Questions at a Nanobody Interface: Editing a Binder for a DUF3145 Domain-Containing Protein

The surface that the binder covers is a small, uneven patch rich in prolines, where a strand, parts of two helices and a loop come together. It belongs to a bacterial DUF3145 domain-containing protein, and the binder is a nanobody, a single antibody domain that reaches its target mainly through loops called CDRs. All structures and outcomes here, good or bad, are computed estimates and not measurements. Whether any of these designs really binds is unknown.

Target sequence: MRTQLSGVLWIHSMPGPLQPHITWALARLSMPDGTKPGRDIWRATDQDATLCAEVPFTASADTIATLVDNLARWPRLYFELAQDPAVDDDGYAIDGMRYCHTPQLGTFAGQTDAAGNIVVNEDALRSIMARGGDIAGALDAAIGGPWDRVLEPMRMMTAGYAPEDCFTTSTPAGPDSASGNSTAGNADLGGVEAANVLQLYPRRAAM
Starting nanobody: QVQLQESGGGLVQPGGSLRLSCAASGTDLILYSMGWYRQAPGKERELVASIYPNGGTEYAESVEGRFTISRDNVKNTLYLQMNSLKPEDTAMYYCRDYPSDSWGQGTQVTVSS

The two are predicted to dock like this:
Amino acid sequence: MRTQLSGVLWIHSMPGPLQPHITWALARLSMPDGTKPGRDIWRATDQDATLCAEVPFTASADTIATLVDNLARWPRLYFELAQDPAVDDDGYAIDGMRYCHTPQLGTFAGQTDAAGNIVVNEDALRSIMARGGDIAGALDAAIGGPWDRVLEPMRMMTAGYAPEDCFTTSTPAGPDSASGNSTAGNADLGGVEAANVLQLYPRRAAM
Amino acid sequence: QVQLQESGGGLVQPGGSLRLSCAASGTDLILYSMGWYRQAPGKERELVASIYPNGGTEYAESVEGRFTISRDNVKNTLYLQMNSLKPEDTAMYYCRDYPSDSWGQGTQVTVSS
């Protein structure tokens, strides 16, 4: 599938010595001005010898998934990526996605609605309820809570150089592609509204 | 100042195994490309194996399948596991931190009957 998706990559912390390697990996993305990310994207953090970046991009879903897997292999990277939803050339829906990575926790991936909120599908909710036990903890994990707690201080540290809204705002065009039907229904996790909003188009098998 | 100290060399029969270690200080091994080199008498140093920060590895064709490079991030130590050793593996073995161009003192590996 070659449909181009929009999104933003936030690298909240990267050790300086990795800069050439990570810059090279990011060259597979296209920026809004048609160029690829270069060395000028990096800014110093308030921590010794670390860098951060905000990279708006377009790329195919395969490119995004491959990039996330590649970035996750590098040591001491803290990053998030928001991929906007879209409709492909055949009329099938492409889900919005949020990826969060820390060295300690690995990579979280969650589907998002048009506003960028993490959604938990019906099958996942039924599985959590059927297992019982610590339901609140399971729900917390399903929305990426452990990753969010690690990344939140880092988002605040990058606020002086870049927008701090990494989880709460889908800044790339995601909301403008939504039909505006994200009203009260999206707040009801007891129902299946978040997953149902994204099912107006037929979906391809998960990648 | 980067300091590298190799150990684990010795005399071994053909087909035997050795594990070389390179203890590093003054550098954080996980952030840099590291390599094992060897030098036989009268020959130039040659790259044997490399490990990159992302965990990727490369091997010289002459040792592929027999040698394994690895590292321990807690001990800040680089390793070379050498199996199925041959007489042509006889050499002084060195570890290197590419960015700083630092070398260890080397450890001798001798493979003979």
């Amino acid at each position: 599938m070659r449909t181009q998706l929009s999104g933003v990559l936030w690298i909240h912390s990267m050790p300086g010595p990795l800069q050439p390697h990570i810059t090279w990996a990011l060259a597979r993305l296209s920026m809004p001005d048609g160029t690829k990310p270069g060395r000028d994207i990096w800014r110093a953090t308030d921590q010794d010898a670390t860098l951060c970046a905000e990279v708006p991009f377009t790329a195919s879903a395969d490119t995004i998934a491959t990039l996330v897997d590649n970035l996750a292999r590098w040591p001491r990277l803290y990053f998030e990526l928001a991929q906007d939803p879209a409709v492909d050339d055949d009329g099938y829906a492409i889900d919005g996605m949020r990826y969060c990575h820390t060295p300690q926790l690995g990579t979280f991936a969650g589907q998002t609605d048009a506003a960028g909120n993490i959604v938990v599908n019906e099958d996942a909710l039924r599985s959590i309820m059927a297992r019982g036990g610590d339901i609140a903890g399971a729900l917390d994990a399903a929305i990426g809570g452990p990753w969010d707690r690690v990344l939140e201080p880092m988002r605040m540290m990058t606020a002086g150089y870049a927008p701090e809204d990494c989880f709460t705002t889908s800044t790339p065009a995601g909301p403008d592609s939504a039909s505006g039907n994200s009203t009260a229904g999206n707040a009801d996790l007891g129902g299946v509204e978040a997953a149902n909003v994204l099912q107006l188009y037929p979906r391809r098998a998960a990648m | 100042q980067v300091q590298l100290q190799e150990s684990g060399g010795g005399l071994v029969q053909p087909g035997g195994s050795l594990r070389l270690s390179c203890a590093a200080s003054g550098t954080d091994l996980i952030l840099y490309s590291m390599g094992w080199y060897r030098q036989a008498p009268g020959k130039e140093r040659e790259l044997v194996a490399s490990i990159y920060p992302n965990g990727g590895t490369e091997y010289a064709e002459s040792v592929e399948g027999r040698f394994t490079i690895s590292r321990d991030n807690v001990k800040n130590t680089l390793y070379l596991q050498m199996n199925s050793l041959k007489p042509e593996d006889t050499a002084m073995y060195y570890c290197r931190d590419y960015p700083s161009d630092s070398w260890g003192q080397g450890t001798q590996v001798t493979v003979s009957s």

Residues are numbered sequentially along each chain. In the starting model, CDR1 of the nanobody supplies Asp28, which forms a salt bridge with target Arg76, along with Ile30 against target Pro75, Leu31 against target Pro15, Pro17 and Leu18, and Tyr32 against target Pro17. CDR2 supplies Pro53, which rests on target Leu18, Trp74 and Pro75, and Asn54, which touches target Arg73 and Trp74. Each trial below edits the parent sequence, meaning the best design so far. Try to guess each answer before reading it.

What happens when the acidic residue at position 28 in CDR1 becomes a large aromatic one, D28F?

Prediction: binding is reduced, and the parent sequence stays as it was. Asp28 of the binder pairs with target Arg76, but the model finds no dependable placement for the variant, so no new contact can be read for Phe28. A likely reason is charge: phenylalanine has none to offer an arginine.

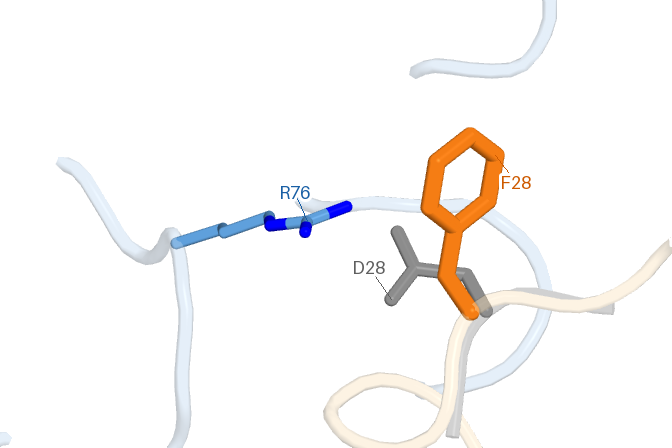
Close-up of D28F laid onto the earlier pose, with the old side chain gray, the new one orange and target Arg76 blue. The close-ups each come from a single predicted structure, whose polar contacts are dashed; the discussion ignores those that don't recur across predictions.

In CDR2, what does replacing a polar residue with a greasy, branched one do in N54I?

Prediction: this edit is expected to hurt, so it is not kept. Asn54 of the binder lies against target Arg73 and Trp74, and with Ile54 the modelled complex is no longer reliable. Isoleucine lacks the polar group of asparagine, which may matter beside an arginine.

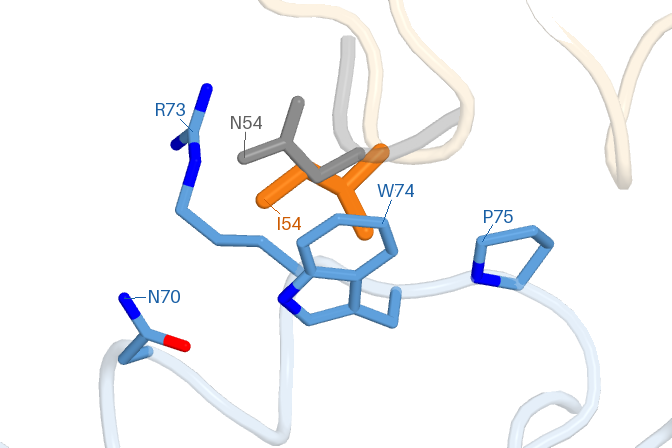
Close-up of N54I laid onto the earlier pose, with target Asn70, Arg73, Trp74 and Pro75.

Can CDR1 give up a hydroxyl group while CDR2 gives up a whole side chain, in Y32F + N54G?

Prediction: binding is reduced, and the parent sequence is unchanged. Tyr32 had been touching target Pro17, and Asn54 target Arg73 and Trp74; neither replacement settles into a trustworthy pose. Glycine has no side chain with which to cover those two residues, which may contribute, but the trial cannot divide the loss between its edits.

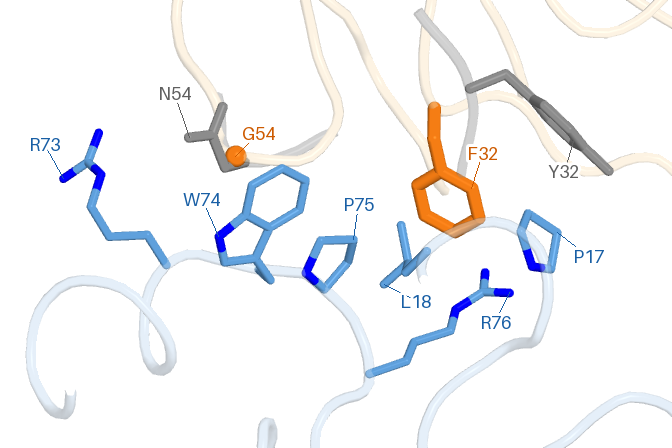
Close-up of Y32F + N54G laid onto the earlier pose, with target Pro17, Leu18, Arg73, Trp74, Pro75 and Arg76.

What if a negative charge is removed from CDR1 and another is added in CDR2, as in D28S + N54D?

Prediction: the pair is expected to hurt, and neither edit is carried forward. The parent has a salt bridge from Asp28 to target Arg76 and contacts from Asn54 to target Arg73 and Trp74. The variant has no well-defined pose. Serine cannot replace the lost charge at position 28, a plausible part of the problem, while the separate effect of Asp54 stays unknown.

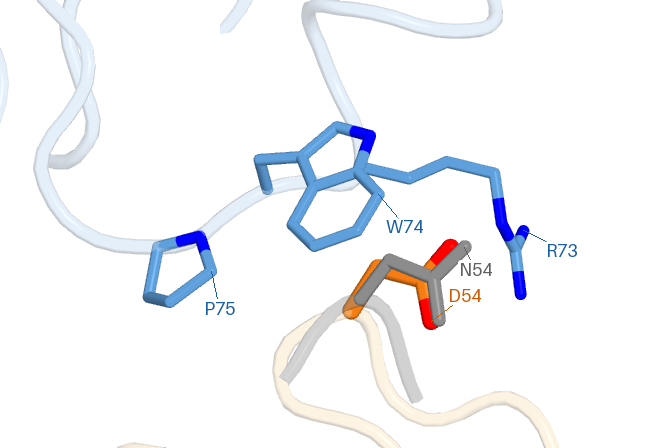
Close-up of N54D laid onto the earlier pose, with target Arg73, Trp74 and Pro75.

How does the tip of CDR1 respond to a rigid, compact residue in place of an aromatic one, Y32P?

Prediction: binding is reduced, so the tyrosine stays. Tyr32 rests on target Pro17, whereas the model cannot place Pro32 with any certainty. Proline is smaller and has no aromatic ring, so it probably offers less surface to the target's proline.

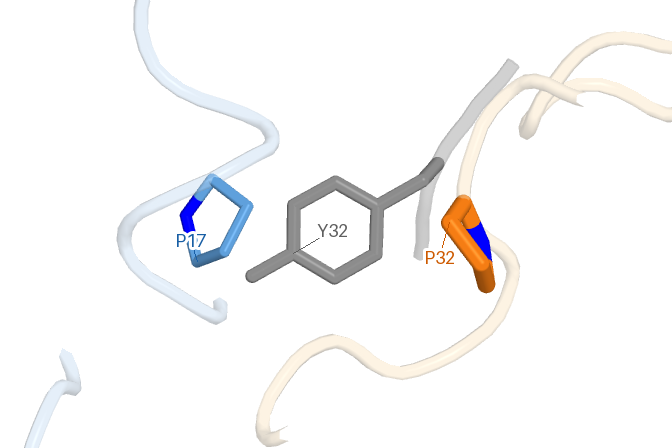
Close-up of Y32P laid onto the earlier pose, with target Pro17.

Would a long, flexible, greasy side chain serve at the same position, in Y32M?

Prediction: this too is expected to hurt, and the parent sequence is retained. The contact between Tyr32 and target Pro17 is again replaced by an uncertain model. Methionine is hydrophobic and fairly large, so greasiness and bulk alone do not seem to be enough; the missing aromatic ring is one possible reason.

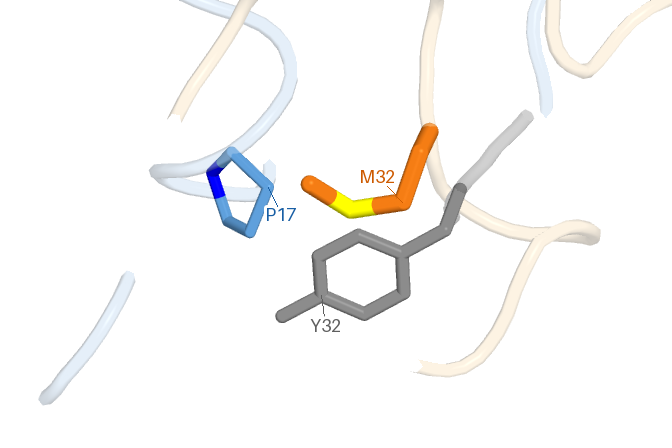
Close-up of Y32M, with target Pro17.

Next, one edit trims a hydrophobic side chain in CDR1 and another turns an aromatic residue in CDR3 into a polar one: I30V + Y98Q. What follows?

Prediction: binding is improved, and both edits enter the parent sequence. Val30 keeps the contact that Ile30 made with target Pro75, while position 98 has no steady target contact before or after. The contacts therefore do not explain the gain, nor show which edit brings it.

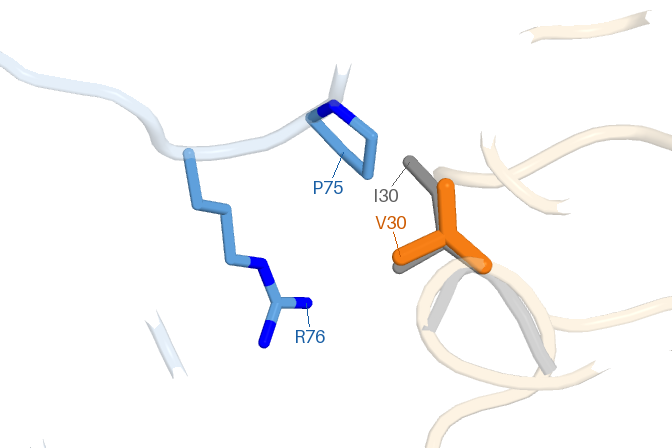
Close-up of I30V, with target Pro75 and Arg76.

Now two neighbours in CDR2 change together, P53L + N54Q. Does the loop tolerate it?

Prediction: binding is sharply reduced, and the parent sequence stands. Pro53 had been covering target Leu18, Trp74 and Pro75, with Asn54 on target Trp74. Neither new residue has a dependable pose. Both new side chains are larger than the old ones, so crowding is a possible cause, though the edits cannot be judged separately.

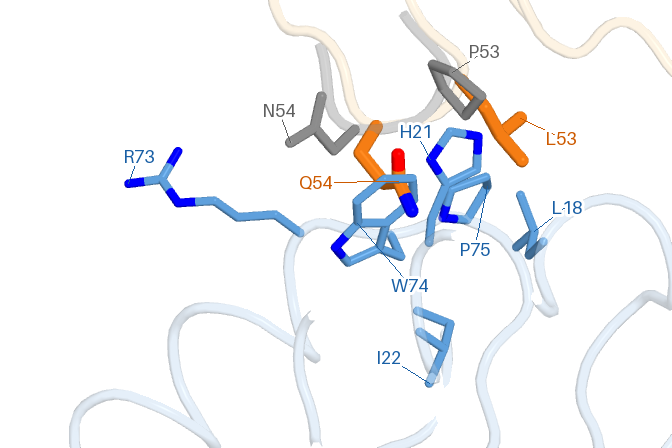
Close-up of P53L + N54Q laid onto the earlier pose, with target Leu18, His21, Ile22, Arg73, Trp74 and Pro75.

What comes of making CDR1 more polar and CDR2 greasier at once, in V30T + N54L?

Prediction: the pair is expected to hurt badly, and it is dropped. Val30 touches target Pro75 and Asn54 touches target Trp74 in the parent; the variant's pose is too uncertain to show either. Threonine is close to valine in size but more polar, perhaps a poorer match for a proline. How much of the loss belongs to Leu54 is unclear.

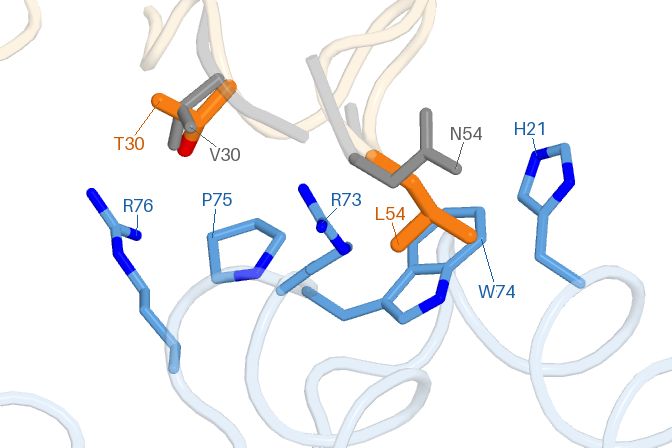
Close-up of V30T + N54L laid onto the earlier pose, with target His21, Arg73, Trp74, Pro75 and Arg76.

Suppose position 30 loses its side chain entirely while CDR3 gains a greasy one, V30G + S100L. Better or worse?

Prediction: binding is sharply reduced, and the parent sequence does not change. Val30 contacts target Pro75; Ser100 has no steady target contact. With both edits, the complex cannot be placed reliably. Glycine leaves nothing to cover the target's proline, a probable factor, but Leu100 may also play a part.

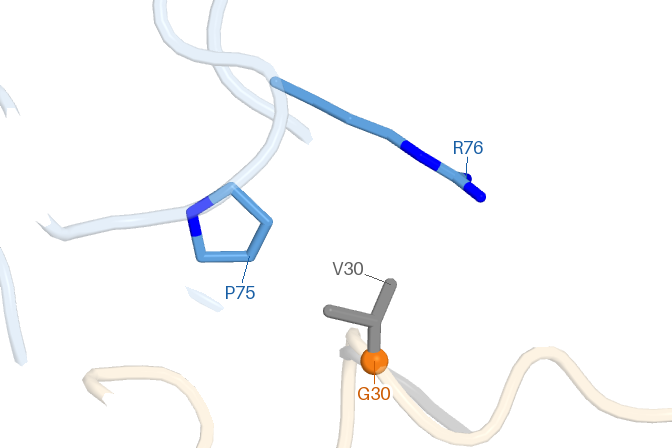
Close-up of V30G laid onto the earlier pose, with target Pro75 and Arg76.

Position 28 comes up again, this time with an aromatic residue that carries a hydroxyl group, D28Y. Does that make a difference?

Prediction: binding is much reduced, and Asp28 remains. Its salt bridge with target Arg76 has no readable substitute, since the variant lacks a dependable pose. Tyrosine is polar at its tip but normally uncharged, which again suggests that the negative charge matters.

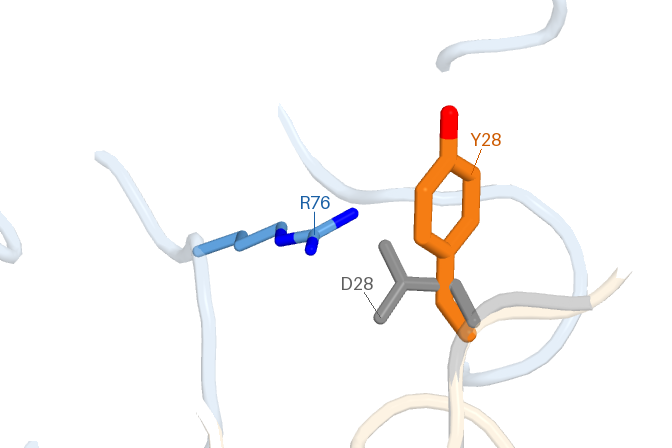
Close-up of D28Y laid onto the earlier pose, with target Arg76.

What does a small polar residue in CDR1 do when it becomes acidic, S33D?

Prediction: binding is improved, and the edit is kept. Ser33 had no steady contact with the target; Asp33 forms a hydrogen bond with target His21, a helix residue. An acidic side chain suits a histidine, which can hydrogen bond and sometimes carries a positive charge. As a single edit, the predicted gain belongs to it.

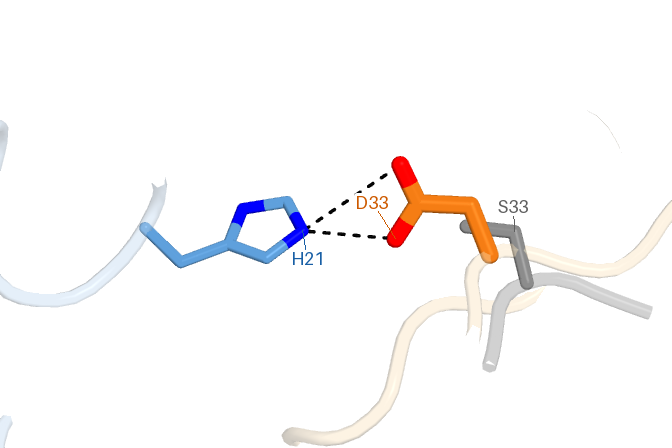
Close-up of S33D, with target His21.

How does the design take a change of branching in CDR1 together with a smaller residue in CDR3, L31I + P99A?

Prediction: binding is improved again, and both edits join the parent sequence. Ile31 keeps Leu31's contacts with target Pro15 and Pro17, and Asp33 now also lies against target His21. Position 99 has no steady target contact either way. Isoleucine preserves the hydrophobic character and size of leucine, but the source of the gain cannot be assigned to one edit.

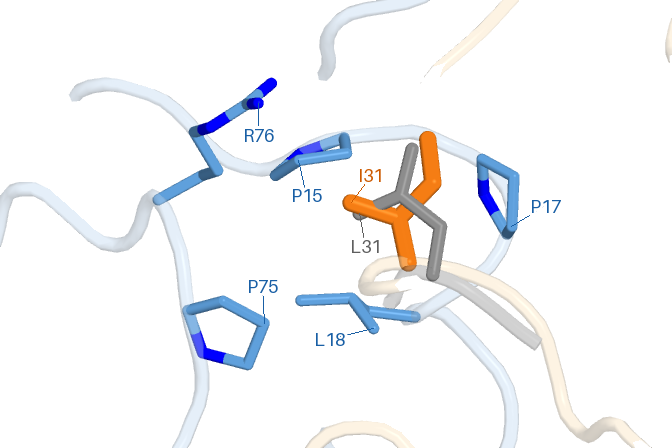
Close-up of L31I, with target Pro15, Pro17, Leu18, Pro75 and Arg76.

In CDR2, what if an aromatic residue becomes positively charged and its near neighbour becomes greasy, Y52R + N54L?

Prediction: binding is reduced, and the parent sequence is left alone. Arg52 makes only the same marginal contact with target His21 that Tyr52 did, and Leu54 still touches target Arg73 and Trp74. Ile31 gains target Leu18, but Asp33 no longer lies against His21. That loss may contribute; the two edits remain entangled.

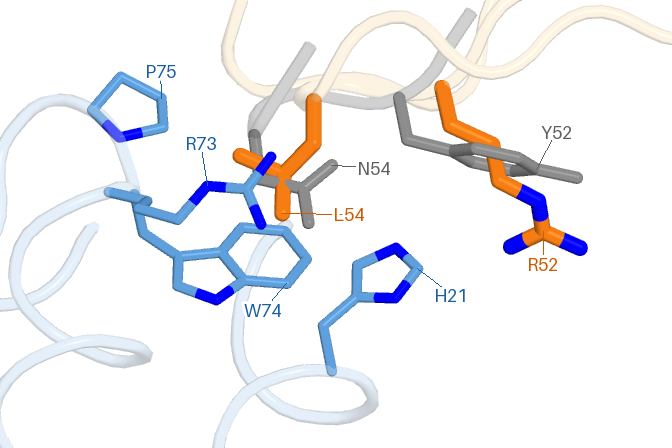
Close-up of Y52R + N54L, with target His21, Arg73, Trp74 and Pro75.

Does a larger aromatic residue do the job at position 32, in Y32W?

Prediction: this edit is expected to hurt, so Tyr32 stays. Here the model does place the new side chain, and Trp32 touches target Pro17 just as Tyr32 did. The contacts therefore do not explain the loss. Tryptophan's extra bulk may fit less well, but that is only a guess.

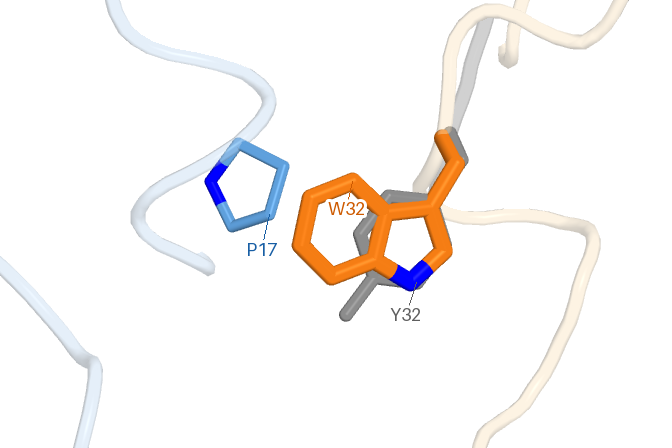
Close-up of Y32W, with target Pro17.

What if two hydrophobic contact residues both grow, V30L in CDR1 with P53W in CDR2, written V30L + P53W?

Prediction: binding is sharply reduced, and neither edit is kept. Val30 sits on target Pro75, and Pro53 on target Leu18, Trp74 and Pro75; the variant's pose is unreliable at both positions. Both replacements are hydrophobic, so added size is the likelier difficulty, with no way to apportion it.

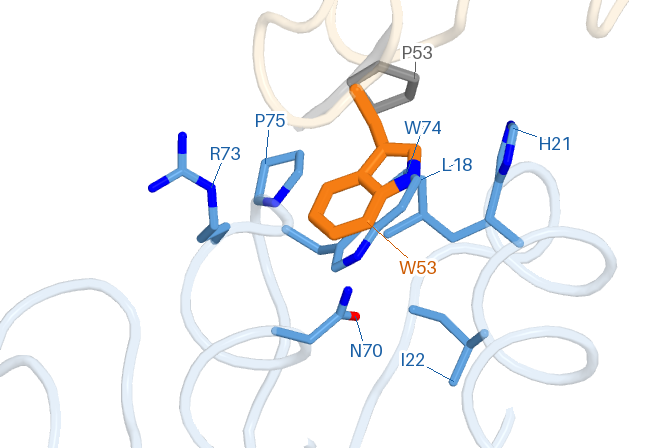
Close-up of P53W laid onto the earlier pose, with target Leu18, His21, Ile22, Asn70, Arg73, Trp74 and Pro75.

And if position 52 exchanges its aromatic ring for a smaller, purely hydrophobic side chain, Y52L?

Prediction: binding is improved, and the edit is kept. Tyr52 only grazed target His21, while Leu52 makes a firm contact with it. A compact, greasy side chain seems to suit this spot, and as a single edit it can be given the predicted gain.

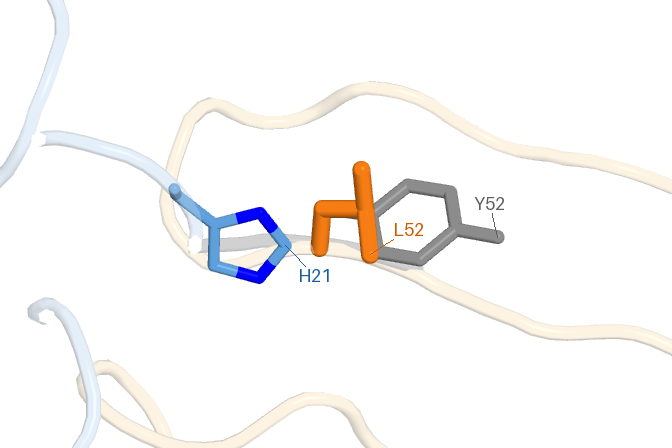
Close-up of Y52L, with target His21.

This is the overall best design. It differs from the start by I30V, L31I, S33D, Y52L, Y98Q and P99A, and its predicted binding is far better than that of the starting nanobody.

Final nanobody: QVQLQESGGGLVQPGGSLRLSCAASGTDLVIYDMGWYRQAPGKERELVASILPNGGTEYAESVEGRFTISRDNVKNTLYLQMNSLKPEDTAMYYCRDQASDSWGQGTQVTVSS

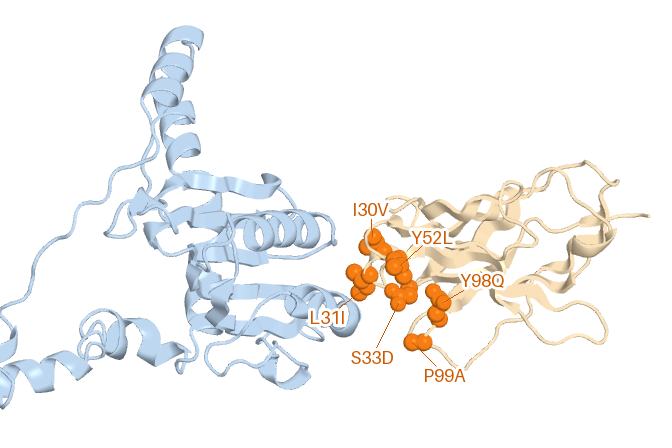
The whole final complex, with the target pale blue, the binder pale orange and the side chains that differ from the start as orange spheres.

What, then, does this target want from a binder? The predictions favor an acidic residue at position 28, facing target Arg76: phenylalanine and tyrosine each do worse alone, and serine does worse alongside another edit. They also favor aspartate at 33, where it meets target His21, and leucine at 52, which touches the same histidine; arginine at 52 fares worse, though only tested with N54L.

Against the target's prolines, the predictions favor modest hydrophobic side chains. Valine at 30 covers Pro75, and glycine, threonine and leucine there all appear in much weaker designs, each with a second edit. Isoleucine at 31 holds Pro15 and Pro17, although its benefit arrives together with P99A. Tyrosine at 32 is best left alone: proline, methionine and tryptophan each lower predicted binding, as does phenylalanine in a pair.

In CDR2, keeping Pro53 against Leu18, Trp74 and Pro75 looks wise, since leucine and tryptophan appear only in far weaker pairs. Asn54, beside Arg73 and Trp74, also looks worth keeping. Isoleucine hurts there on its own, and every other replacement belongs to a losing pair. The CDR3 edits make no steady contact, so their role stays open.

The broad advice is to match charge at Arg76, offer His21 both an acidic and a greasy partner, and cover the prolines without adding bulk. A preserved contact is no guarantee, as Y32W shows.